# Single swaps in a nanobody directed at a Sulfobacillus thioredoxin-like protein

The surface covered by this nanobody (VHH) centres on a leucine-rich helix, bordered by strands and an acidic loop. It belongs to the target, a thioredoxin-like fold domain-containing protein from Sulfobacillus, and the sequence shown may be one domain of that protein. All structures and binding changes described here are computational predictions, not experimental observations.

Target: MAFLSDRDRQTLAEMFRDLKFPVHLELFINPDQEWSQHAQGILSEVVGLMPDLLHLETYHLEKNRLLAALYGVTAVPCIILRDKNEDDSGIRIIGIPAGYEFAVLVEDILDVSTGRNRLREKSLHYIRNLERDITMQVFVTPT

Starting binder: DVQLVESGGGLVQPGGSLRLSCAASESLFRLQVMAWYRQGPGEQRELVAVITGSGGTNYADSVKGRFTISRDNAKNMVYLLMSNLRPEDTAVYYCNRNEEDPWGQGTQVTVSS

Residues are numbered sequentially along each chain, not by an antibody scheme. At the outset, binder V33, L47, V50 and N58 rest against the target helix, S54 reaches the acidic loop, and N98 meets target Y59 and N64. Each trial makes one swap in the baseline, the best design up to that point.

## Trial 1: S54K

For S54K, in CDR2, the model expects binding to rise. The serine lies against target E86 and hydrogen-bonds to its backbone. Lysine keeps the E86 contact, bonds instead to the backbone of target N85, and adds a salt bridge with target D87. A long, positive side chain plausibly suits this acidic loop, and K54 joins the baseline.

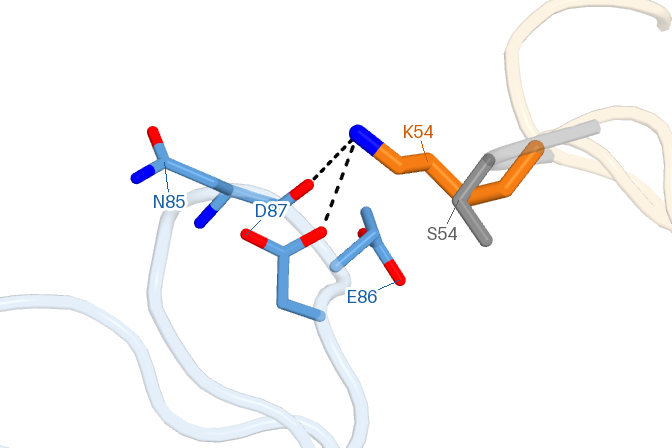
S54K beside target N85, E86 and D87, with the old side chain in gray, the new one in orange and target residues in blue. In every panel, a dashed line is a polar contact in that particular model; the description keeps to bonds found in a majority of the models.

## Trial 2: G56L

Introduced into CDR2, G56L leaves predicted affinity about the same. Glycine only grazes L70 of the target helix, whereas leucine packs against it. The added hydrophobic contact brings no evident benefit, and the baseline retains glycine.

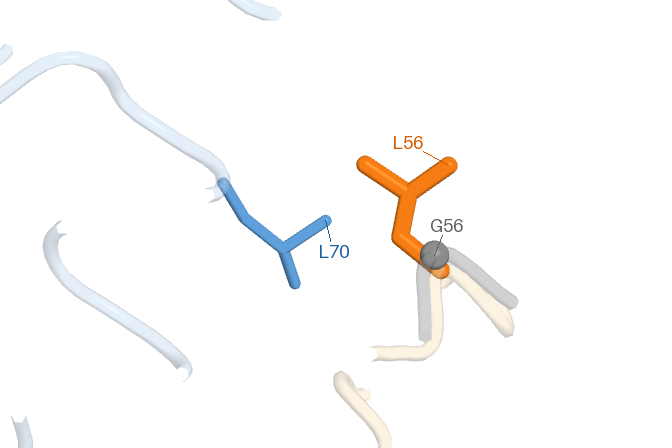
G56L near target L70.

## Trial 3: V50D

Carrying V50D, the binder is severely impaired in predicted binding. This CDR2 valine sits against target L66, while the aspartate variant cannot be placed on the target with confidence, so its contacts are unknown. The likely cost is that of stripping water from a charged group beside a hydrophobic helix face. Valine stays.

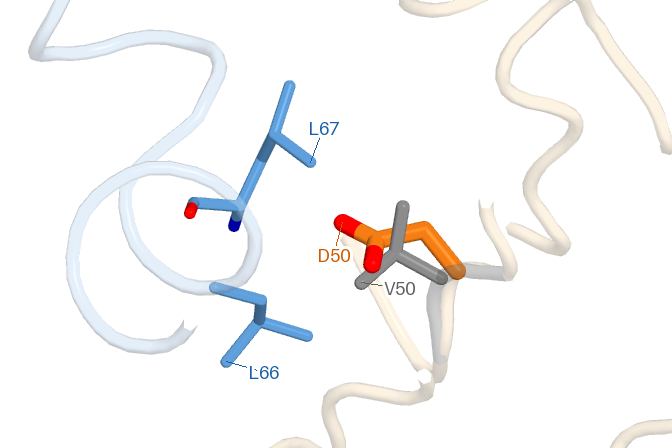
V50D near target L66 and L67, with the variant superimposed on the earlier design's pose.

## Trial 4: Y59M

The Y59M variant is predicted to bind much as the baseline does. Binder Y59, in CDR2, makes only glancing contact with target L66, as does methionine. The position seems peripheral, and the swap is not adopted.

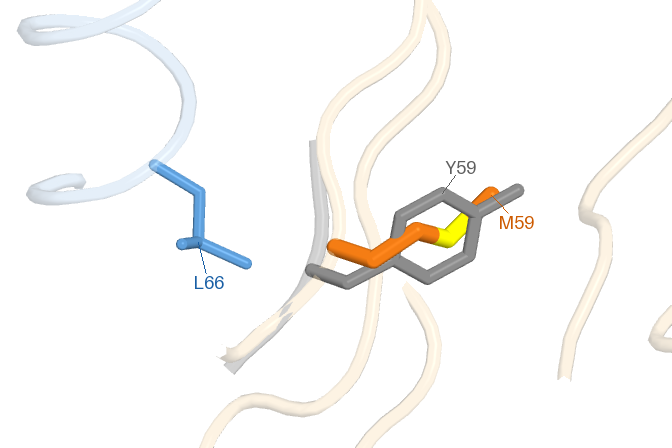
Binder swap Y59M near target L66.

## Trial 5: N58S

With N58S, in CDR2, binding is expected to fall. Both asparagine and serine lie against target L66 and hydrogen-bond to its backbone, so the contacts do not explain the loss. The shorter serine may make these interactions with poorer geometry. Asparagine is kept.

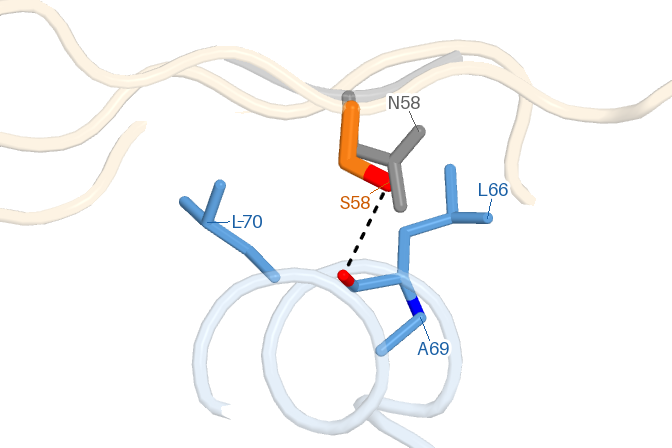
N58S alongside target L66, A69 and L70.

## Trial 6: Q32R

Placed in CDR1, Q32R improves computed affinity. Glutamine scarcely reaches E57 on a target strand, but arginine lies against it and forms a salt bridge. Binder N98 also gains a hydrogen bond to the backbone of target T58. Charge pairing probably drives the gain, as in trial 1, and R32 is carried forward.

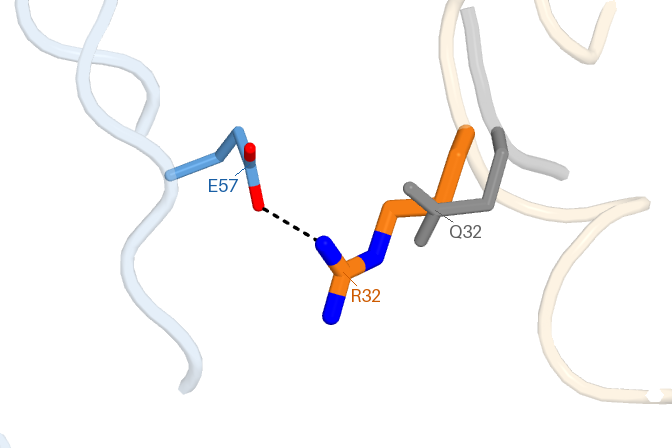
Q32R next to target E57.

## Trial 7: G56Y

Bearing G56Y, the binder is predicted to be impaired relative to the baseline. Tyrosine turns a marginal contact with target L70 into close packing, but binder K54 loses its hydrogen bond to the backbone of target N85. Since leucine is tolerated here, the larger, rigid ring may be what disturbs CDR2. The swap is dropped.

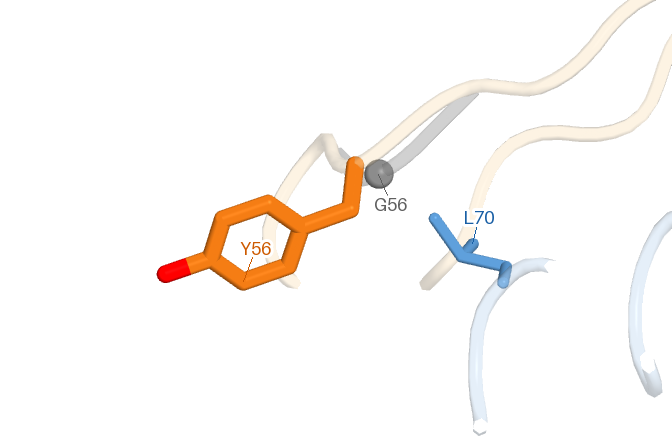
G56Y near target L70.

## Trial 8: N98M

The N98M variant, altered in CDR3, is a far weaker binder than the baseline in the model. Asparagine rests on target Y59 and hydrogen-bonds to target N64 and the T58 backbone. Methionine packs against target Y59, N64 and L67 but makes neither bond. Wider nonpolar contact apparently cannot replace these polar links, so N98 remains.

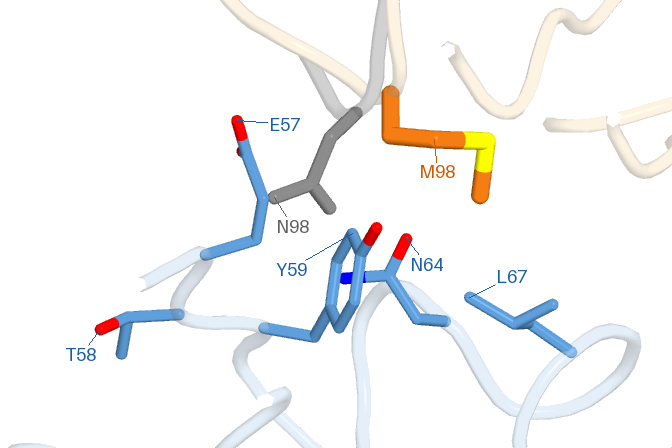
N98M among target E57, T58, Y59, N64 and L67.

## Trial 9: N98G

For N98G, the model expects binding to fall. Glycine gives up both hydrogen bonds and the packing on target Y59, leaving only a faint contact with target N64. The loss is smaller than with methionine, which suggests that ill-fitting bulk adds to the cost of the missing bonds. The baseline is unchanged.

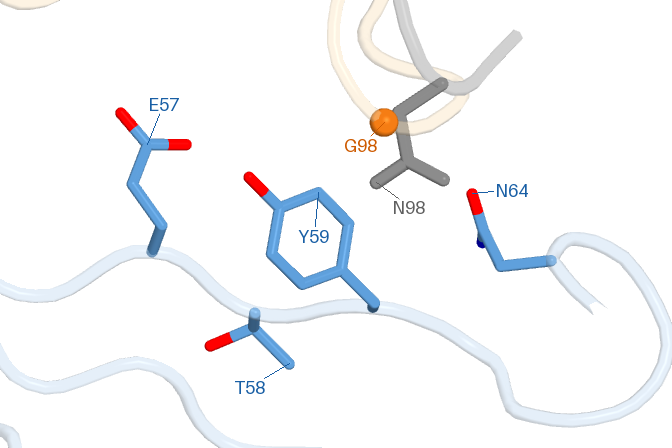
N98G among target E57, T58, Y59 and N64.

## Trial 10: V33W

Introduced into CDR1, V33W greatly compromises predicted affinity. Valine nestles against target Y59 and L67. Tryptophan touches these and also target E26, F28, Y71 and R82, while binder K54 loses its packing on target E86. The ring is probably too large for the space and shifts the binder despite reaching more residues. Valine is retained.

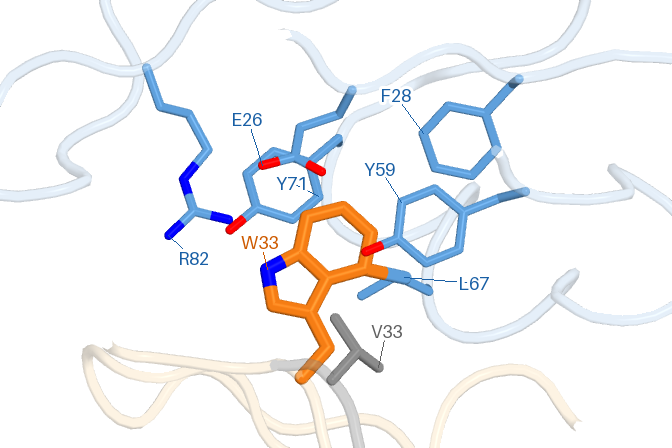
V33W amid target E26, F28, Y59, L67, Y71 and R82.

## Trial 11: T52D

Carrying T52D in CDR2, the binder is improved in modelled binding. Threonine packs against Y71 of the target helix, and aspartate does so while adding a hydrogen bond to it. Elsewhere, binder R32 gains packing and a hydrogen bond with target H24, and binder N98 loses its bond to the T58 backbone.

A carboxylate is a good acceptor for a tyrosine hydroxyl, which may explain why aspartate fares better here than at position 50, although the other shifts could contribute. D52 enters the baseline.

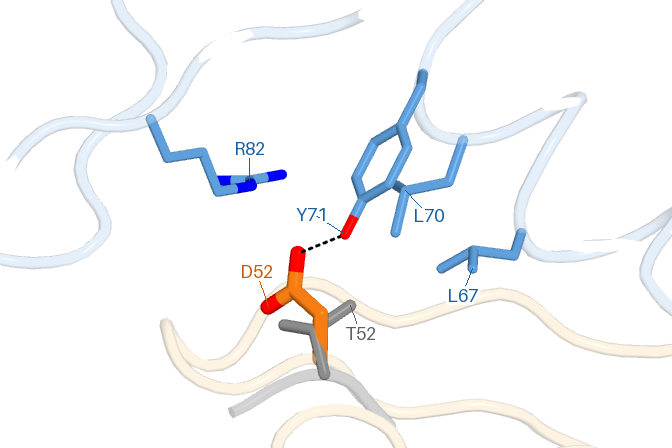
T52D near target L67, L70, Y71 and R82.

## Trial 12: G56S

The G56S variant differs little from the baseline in predicted binding. Serine sits against target L70, which glycine merely brushes. As with leucine and tyrosine, closer contact here yields no gain, and glycine stays.

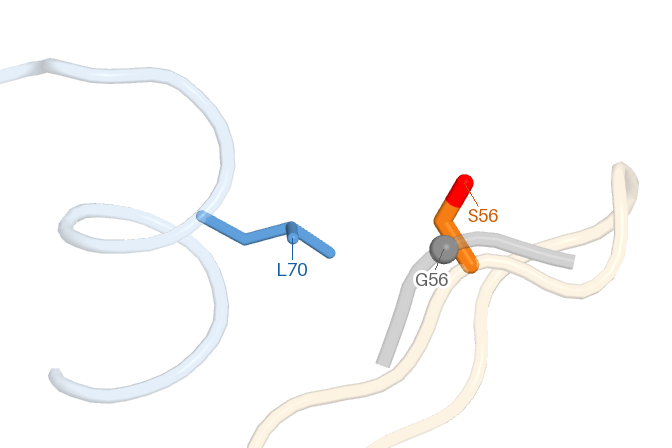
G56S near target L70.

## Trial 13: N58R

With N58R, binding is expected to fall sharply. Arginine spreads across target L66, A69 and L70 but lacks asparagine's hydrogen bond to the L66 backbone. Binder R32 also exchanges its contacts with target H24 for a salt bridge with target E57. The lost backbone bond and a charge laid on a nonpolar surface are likely causes. Given the serine result too, position 58 appears to need both that bond and a suitable size. The swap is discarded.

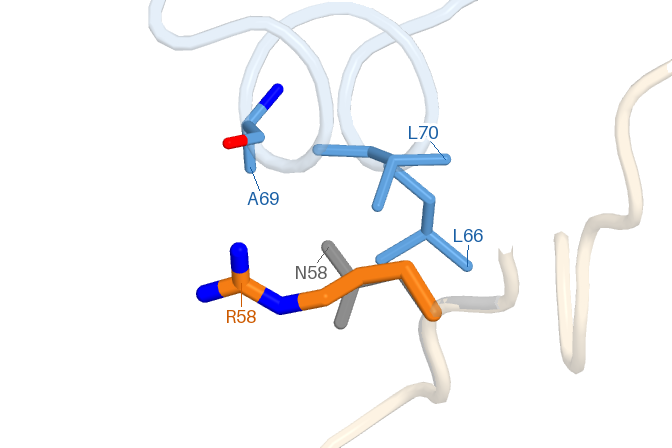
N58R alongside target L66, A69 and L70.

## Trial 14: G53L

Placed in CDR2, G53L raises computed affinity. Glycine makes minimal contact with target E86, whereas leucine packs against it, perhaps covering the nonpolar stem of the glutamate. The gain comes even though binder R32 loses its contacts with target H24. L53 is carried forward.

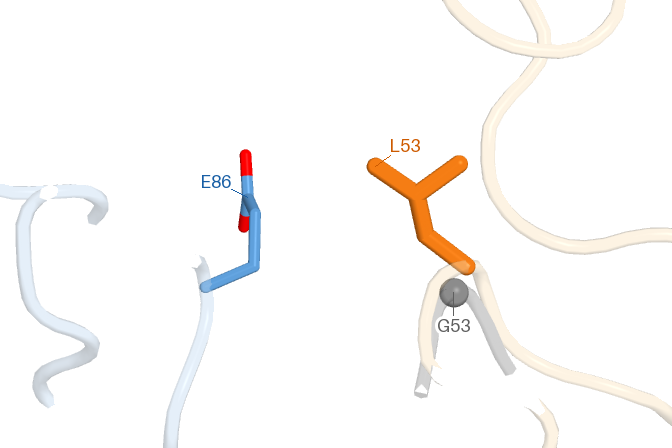
G53L next to target E86.

## Trial 15: L53I

Bearing L53I, the binder is essentially unchanged in predicted binding. Isoleucine rests on target E86 as leucine does. Binder R32 regains its contacts with target H24, and binder D52 forms a salt bridge with target R82, without a net benefit. Either aliphatic side chain seems to serve, and the baseline keeps leucine.

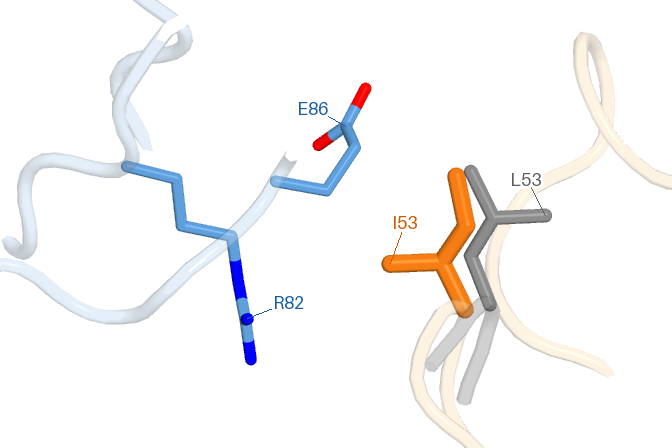
L53I near target R82 and E86.

## The final design

The best design overall is Q32R+T52D+G53L+S54K, predicted to bind far better than the starting binder.

Final binder: DVQLVESGGGLVQPGGSLRLSCAASESLFRLRVMAWYRQGPGEQRELVAVIDLKGGTNYADSVKGRFTISRDNAKNMVYLLMSNLRPEDTAVYYCNRNEEDPWGQGTQVTVSS

Its interface is modelled with confidence. Binder R32 now forms salt bridges with target E26 and E86 while lying against E57, and binder E99 touches target K63.

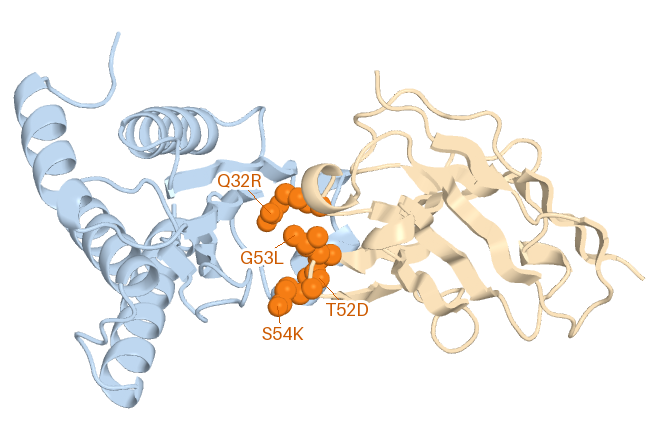
The whole final complex, with the target in pale blue, the binder in pale orange and the side chains that differ from the start as orange spheres.

## What the target wants from a binder

The predictions favor a close-fitting hydrophobic centre with polar partners around it. Binder V33, V50 and the untested framework residue L47 cover target L66, L67 and Y59. Asparagine is preferred at binder positions 58 and 98, where it hydrogen-bonds to the target's L66 backbone and N64, respectively.

Around this centre, the model favors arginine at binder position 32 and lysine at 54 facing the target's acidic residues, aspartate at 52 bonding to target Y71, and leucine or isoleucine at 53 against target E86. Binder positions 56 and 59 offer no predicted gain among the swaps tried.

The changes to avoid are a negative charge at binder position 50, large aromatic rings at 33 or 56, and replacing either interface asparagine with the shorter or longer residues tried. Touching more of the target does not by itself improve predicted binding: the added contact has to match the local space and chemistry.